A proline on a loop of the target, a DUF7282 domain-containing protein, lay where the first and third binding loops of a nanobody both reached its surface. That nanobody was changed round by round, each time starting from the best design so far, called the template. Every structure and effect described here is a prediction, and none rests on a binding measurement.

Target sequence: MKKHLMTSAFLAATLASGSALAMDNMKVGVWGDNQSVADGTVTAKKVVAEENGWLVVHRTDESGKPGPVVAHAPLRKGKNSDVAAILTEDVKSGDMLMLMLHSEDGGMKTGIFEYTLGAKEDGPIKKDGKLVMKTITAK

Starting nanobody: QVQLVESGGGLVQPGGRLRLSCAASGFNFSWFAMQWYRQSPGTERELVAAISSNGGITDYGDSVKGRFTISRDNAKTTVYLEMNSLKPEDTATYYCSAKSIFDSYWGRGTQVTVSS

The two are predicted to dock like this:
Amino acid sequence: MKKHLMTSAFLAATLASGSALAMDNMKVGVWGDNQSVADGTVTAKKVVAEENGWLVVHRTDESGKPGPVVAHAPLRKGKNSDVAAILTEDVKSGDMLMLMLHSEDGGMKTGIFEYTLGAKEDGPIKKDGKLVMKTITAK
Amino acid sequence: QVQLVESGGGLVQPGGRLRLSCAASGFNFSWFAMQWYRQSPGTERELVAAISSNGGITDYGDSVKGRFTISRDNAKTTVYLEMNSLKPEDTATYYCSAKSIFDSYWGRGTQVTVSS
């Protein structure tokens, strides 16, 4: 019998398996692959957020500095799978993008990411002094 | 090297108008939001106006809404502030600023004096 997750007599084994999955799901991060964006969207494979927030897609280049915002999508606290964002401008094959975790701090203008207009609302999240993000190249 | 050079300040009568310019060089201008700040002696700098990197989004301080207009020309790497219906309270040094996530650059300022 291989239903070790569902048997009442075997709760200890089931709890150990659940604990490992819970630890993996709590690691803050952004995952995504190089991908075609010809359909006008870009997708993060997974985003784990500690609070409600935003996936924000920035242009970037070989300098590694984030540039203008070209897409965003909402995130709920916890694990978010297959997070798609609509591009607000054309992105060409070979362009580099940063898939970045941003906070949700309120403010008057959703989707503007007010830090770029001189305020600090909805700014990027850092862990250990580093941005939580993934750089990809558009196919 | 980064430079932000403001111009167009001066002395103007109440109800008058001025156009400030800020010429930028030494960085990727089209990647930065641009702002105008102002400061009078004895006060903190206050945000006057901001414009997104592509120019599509603007914001203004409450005291200047409806009177001032920010714009930019990314081909000329220049940001502008059109100031209409000027009041003595608008007297200040006006500073151009460029911001991104990690970078914050400032100009030296241009004086605007609104006085009879």

Residues are numbered sequentially along each chain, not by an antibody scheme, which makes the target's proline P66. At the start, the nanobody's W31 in CDR1 lay against it, as did I101 and F102 in CDR3. In CDR2, the binder's A50 and I57 touched target L117 and I112, respectively. Salt bridges joined binder D59 to target K109 and binder D103 to target K65.

## Round 1: I51V/D103T

The pair I51V/D103T was predicted to diminish binding. In CDR2, I51 had only grazed target L117, while D103 in CDR3 had paired with target K65. Threonine has no charge to offer a lysine, which may have mattered, but the variant could not be placed reliably on the target and neither change was tested alone. The starting design remained the template.

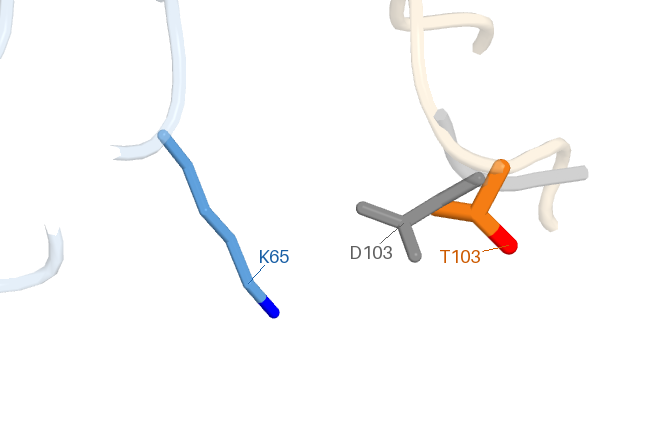
The D103T change beside target K65, with the old side chain in gray, the new one in orange and the target in blue. Here and below, any dashes link polar atoms that lie close in one sampled model; the description keeps to bonds found in a majority of the models.

## Round 2: S53T/I101P

With S53T/I101P, predicted affinity was lower, and the pair was dropped. S53 in CDR2 had made only glancing contact with target P68, whereas I101 had nestled among target H58, P66, Y115 and P124. No dependable binding geometry emerged. Proline restricts the backbone and could have bent CDR3 away from that patch, though the threonine may also have contributed.

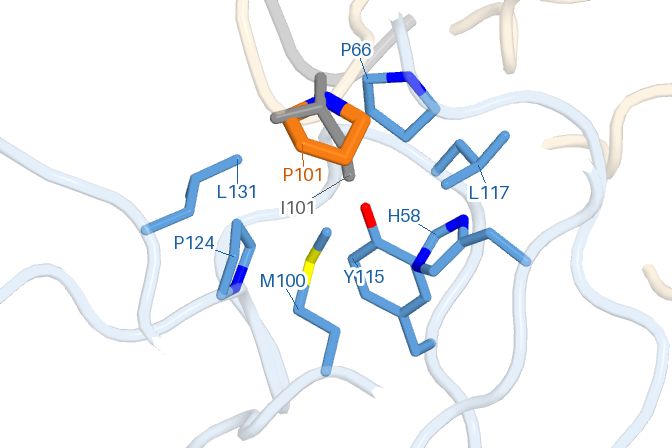
I101P among target residues including H58, P66, Y115 and P124.

## Round 3: D103E

D103E left predicted binding about where it was. Glutamate carries the same charge as aspartate on a side chain one carbon longer, and it kept the salt bridge to target K65. Elsewhere, binder I57 came into contact with target L117. Either acid seemed to suit the flexible lysine, and the template kept D103.

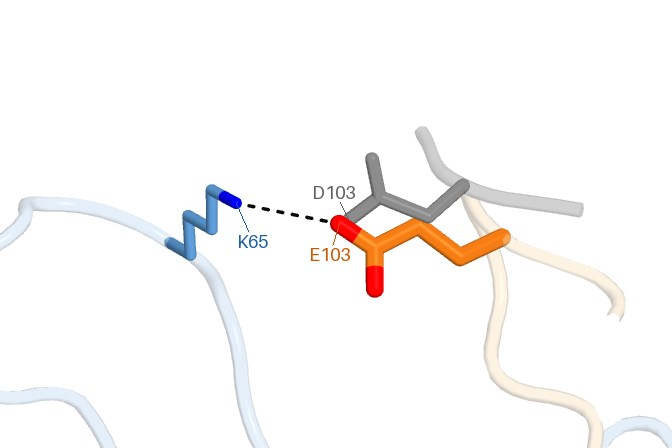
D103E next to target K65.

## Round 4: A33S/I101V

Predicted affinity was essentially unchanged by A33S/I101V, so neither change was adopted. In CDR1, A33 had skimmed target T116, and the serine rested on target L117. The smaller valine retained target P66 and Y115 but let go of H58 and P124.

Binder Q35 gained a hydrogen bond to the backbone of target L117, binder I57 met that same leucine, and binder N54 hydrogen-bonded to target E89. The salt bridge from binder D103 disappeared. These gains and losses may have canceled out.

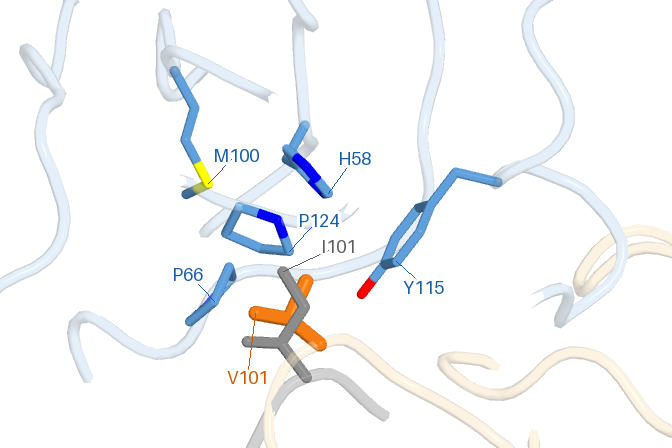
I101V with target H58, P66, M100, Y115 and P124.

## Round 5: W31L/A33G

W31L/A33G, both in CDR1, was predicted to diminish binding and was set aside. The broad ring of W31 had covered target R59, T60 and D61 along with P66, G67 and P68. Leucine offers much less surface, and glycine in place of the lightly engaged A33 could have loosened the loop. Both explanations are tentative, since the variant had no trustworthy placement.

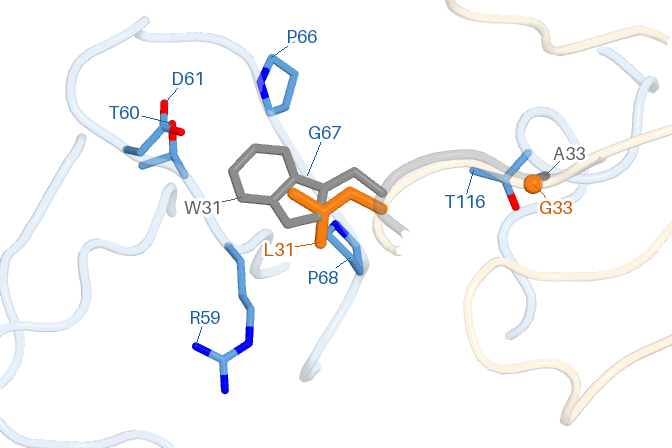
W31L/A33G laid onto the earlier design's pose, with target R59 to D61, P66 to P68 and T116.

## Round 6: S53D

On its own, S53D lowered predicted affinity, and the template kept its serine. That small CDR2 side chain had just brushed target P68. A charged group is costly to strip of water beside a nonpolar proline ring, which is a plausible cause, but the modelled complex was too uncertain to show what the aspartate did.

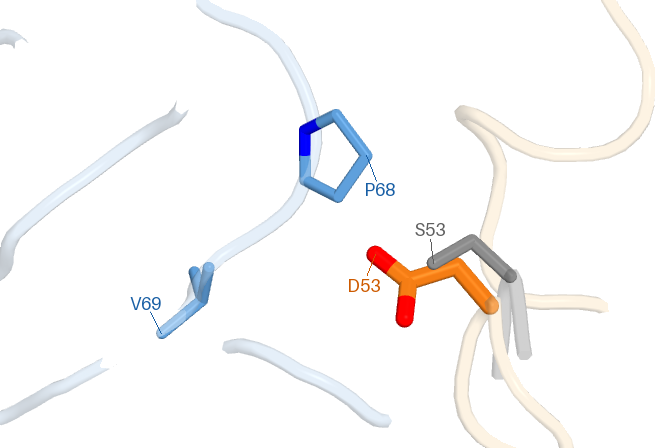
S53D near target P68 and V69.

## Round 7: I101H/D103E

Combining the CDR3 changes I101H/D103E gave lower predicted affinity, with no reliable bound arrangement, and the template stood. Because D103E alone had been neutral, suspicion fell on the histidine. Its polar ring was probably a poor substitute for isoleucine against the largely nonpolar surface around target P66, Y115 and P124.

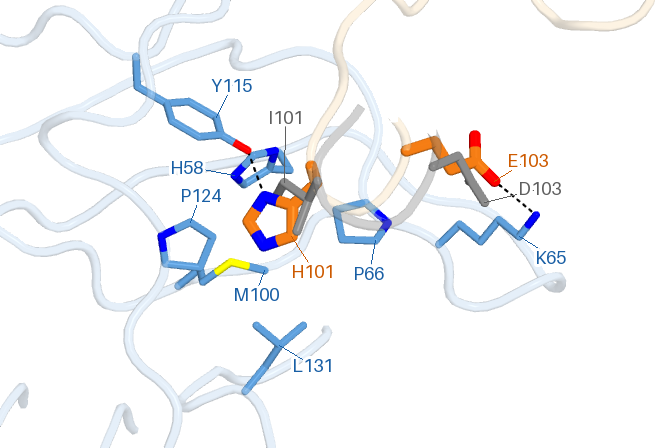
I101H/D103E with target residues including H58, K65, P66 and Y115.

## Round 8: S52N/I101V

S52N/I101V was predicted to boost binding, and both changes entered the template. In CDR2, S52 had lightly touched target L117, and the asparagine made similarly faint contact with T116 and L117. V101 covered less of the target than isoleucine had, staying on P66 while its backbone hydrogen-bonded to Y115.

Binder A33 and I57 also settled against target L117, and binder K99 against target G118. Valine had brought no net gain with a different partner in round 4, so the asparagine, or the combination, may have helped seat the nanobody on this loop.

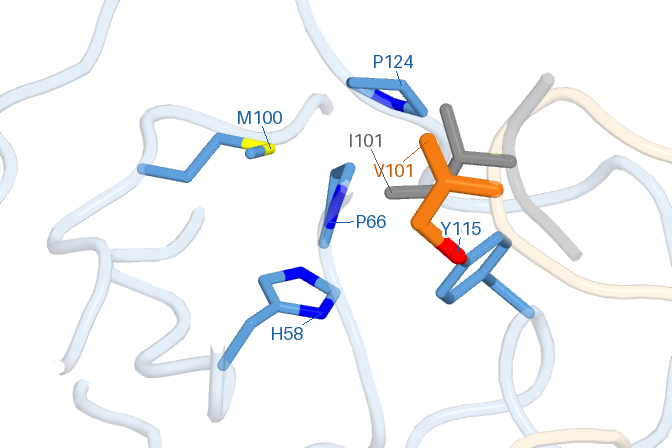
I101V surrounded by target H58, P66, M100, Y115 and P124.

## Round 9: A33S/F102L

A33S/F102L made little difference to predicted affinity and was not carried forward. The serine kept alanine's contact with target L117 and added a hydrogen bond to its backbone. In CDR3, F102 had leaned on target L131, whereas the leucine lay on target P66. Binder D103 lost its salt bridge to target K65, perhaps offsetting the new hydrogen bond.

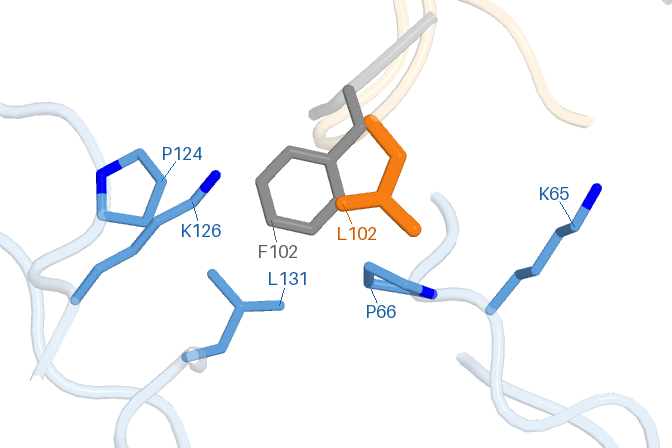
F102L with target K65, P66, P124, K126 and L131.

## Round 10: F102W

Predicted affinity was lower with F102W, so phenylalanine stayed. The tryptophan preserved the contact with target L131 and also reached K65 and P66, so the contacts alone do not explain the loss. The bulkier double ring may have been awkward to accommodate. Touching more of a target does not guarantee a better fit.

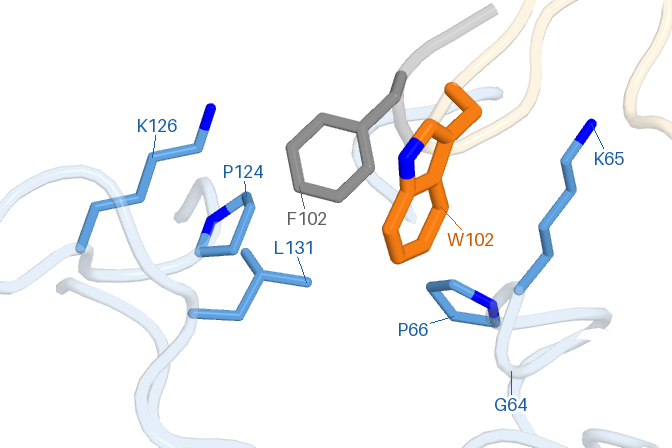
F102W beside target residues including K65, P66 and L131.

## Round 11: F102I

F102I was predicted to leave binding much the same, and the template did not change. The isoleucine traded contact with target L131 for K65 and P66. Together with the leucine in round 9, this suggested that binder position 102 could accept several medium-sized nonpolar side chains, aromatic or otherwise.

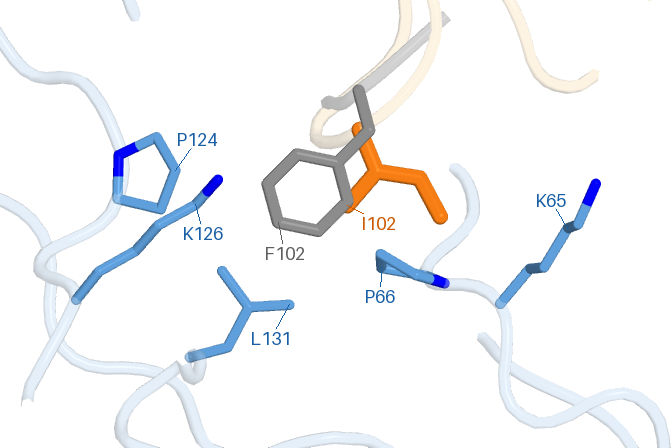
F102I alongside target K65, P66, P124, K126 and L131.

## Round 12: A33S/V101F

With A33S/V101F, predicted affinity was far higher, and this design became the template. S33 rested on target L117, as alanine had. Valine had offered contact with target P66 and a backbone hydrogen bond to Y115. Phenylalanine gave up that bond and spread across a pocket formed by target H58, P66, M100, P124 and L131.

The gain came even though binder F102 left target L131 and binder D103 lost its salt bridge. A flat, nonpolar ring suits a lining of prolines, methionine and leucine, and earlier pairs containing A33S had been neutral. F101 was therefore the likelier source, although it was never tested alone.

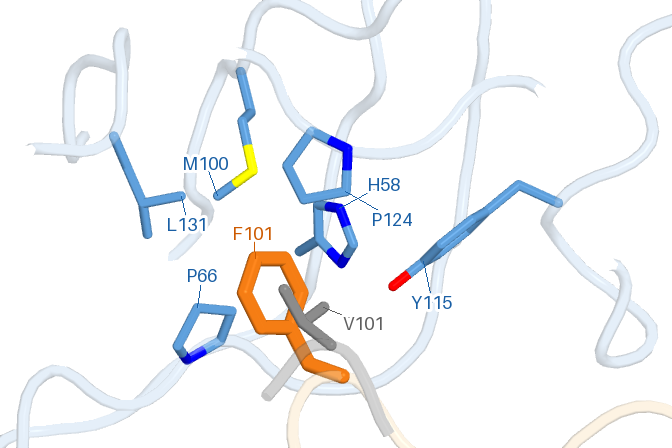
V101F among target H58, P66, M100, Y115, P124 and L131.

## Round 13: N54T/F101V

N54T/F101V was predicted to diminish binding sharply and was discarded. In CDR2, N54 had hydrogen-bonded to target E89, which threonine scarcely reached. Valine touched target P66 and Y115 but abandoned H58, M100, P124 and L131, while binder F102 returned to that last residue. Emptying the pocket probably hurt, though its cost cannot be separated from that of the missing hydrogen bond.

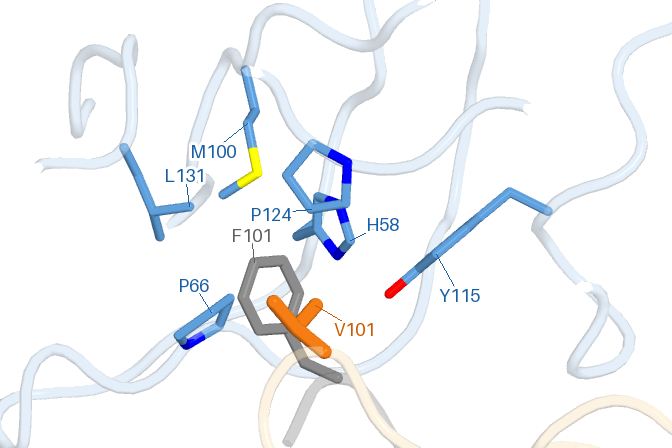
F101V with target H58, P66, M100, Y115, P124 and L131.

## Round 14: S33P/F102Y

Predicted affinity fell a long way with S33P/F102Y, leaving the template as it was. The proline kept serine's contact with target L117 and added G118, while tyrosine sat on target P66 just as phenylalanine had.

The losses appeared elsewhere. Binder W31 parted from target D61, binder S53 from target P68, and binder K99 lost its hydrogen bond to the backbone of target G118. With all three CDRs affected, the pair seemed to have shifted how the nanobody sat.

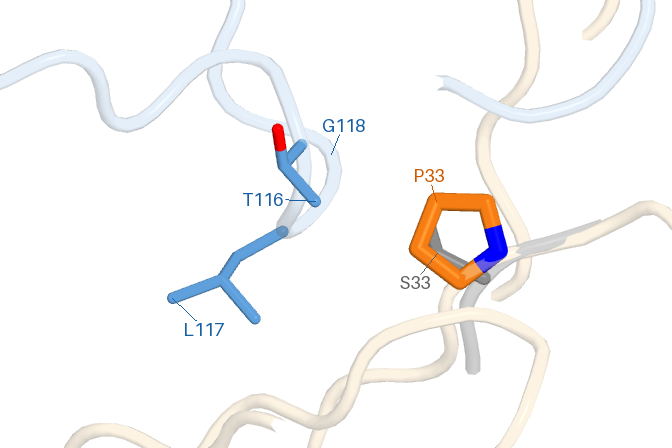
S33P beside target T116, L117 and G118.

## Round 15: F101W/F102H

For F101W/F102H, predicted affinity was much lower, and neither change was kept. Tryptophan touched the same target residues as F101, plus Y115. Histidine gave up the hold F102 had on target P66 and found no lasting replacement. The larger ring may have crowded the pocket, the histidine may have left P66 less well covered, or both.

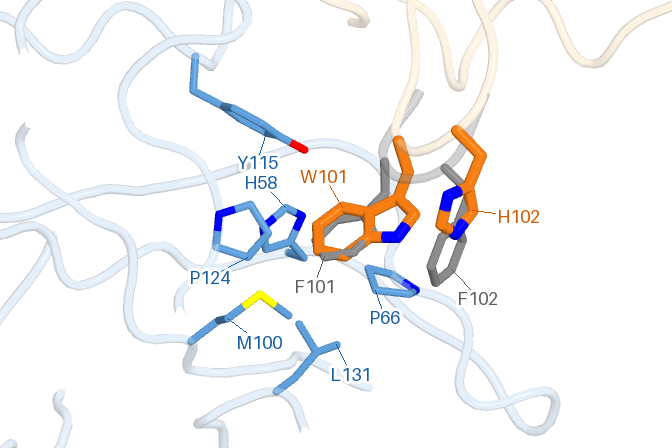
F101W/F102H with target H58, P66, M100, Y115, P124 and L131.

## Round 16: F102Y

By itself, F102Y was predicted to boost binding, and it joined the template. Both rings lay against target P66, so the contacts offer no clear reason. Tyrosine's hydroxyl may simply suit a partly exposed position.

This result also pointed to S33P as the problem in round 14, where the same tyrosine had been added to the same template. Proline's rigid backbone probably distorted CDR1.

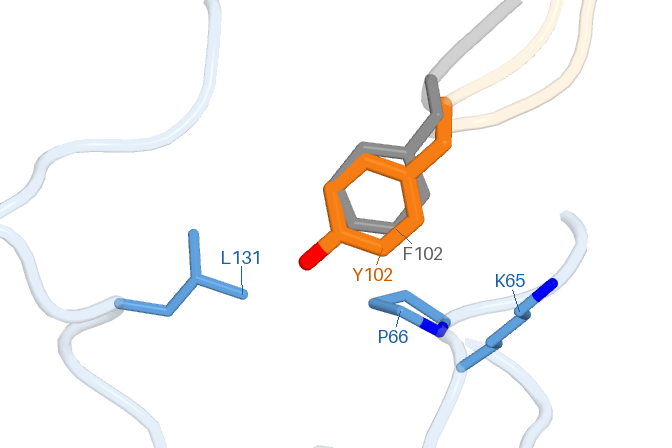
F102Y near target K65, P66 and L131.

## Round 17: S30Y/F101Y

S30Y/F101Y was predicted to diminish binding greatly and was not adopted. In CDR1, S30 had hardly touched target P68, and its replacement hydrogen-bonded to target E89. Y101 kept target P66 and L131 and picked up Y115, but lost H58, M100 and P124.

A salt bridge from binder D59 to target K109 and a contact from binder Y102 to target K65 did not compensate. The hydroxyl of Y101 may have resisted burial and displaced the ring, though S30Y could share the blame.

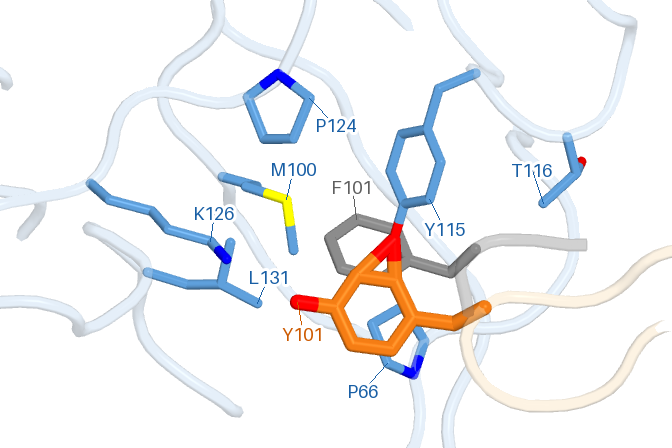
F101Y among target residues including P66, M100, Y115 and L131.

## The resulting design

The best design overall came from round 16. It carried A33S/S52N/I101F/F102Y relative to the start, with far higher predicted affinity and a confidently modelled interface.

Final nanobody: QVQLVESGGGLVQPGGRLRLSCAASGFNFSWFSMQWYRQSPGTERELVAAINSNGGITDYGDSVKGRFTISRDNAKTTVYLEMNSLKPEDTATYYCSAKSFYDSYWGRGTQVTVSS

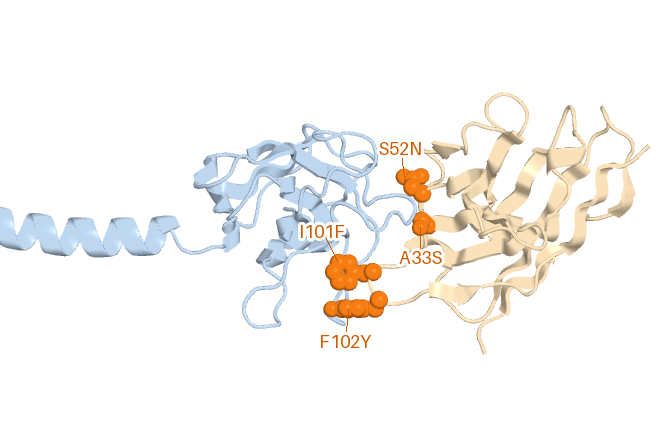
The whole final complex, with the target in pale blue, the binder in pale orange and the side chains that differ from the start as orange spheres.

## What this target wants

Above all, the predictions favored aromatic rings around the target's P66 loop. Phenylalanine at binder position 101 fitted the pocket of target H58, P66, M100, P124 and L131. Tyrosine did best at neighboring position 102, also on target P66, while binder W31 covered target T60, D61, G67 and P68.

A second anchor was target L117, enclosed by the binder's small S33 and A50 and nonpolar I57, with binder Q35 hydrogen-bonding to its backbone and binder K99 lying on the adjacent G118. In CDR2, the favored design had neutral polar residues: S53 against target P68, N54 hydrogen-bonded to target E89, and N52, whose contribution remained uncertain. The starting salt bridges appeared dispensable, as the final interface had neither.

The predictions argued directly against aspartate at binder position 53 and tryptophan at 102, and strongly against proline at 33. Evidence from paired changes also discouraged shrinking W31, replacing N54, or putting proline, histidine, tyrosine or tryptophan at 101. For that position, they favored a plain nonpolar ring just large enough to fill the pocket.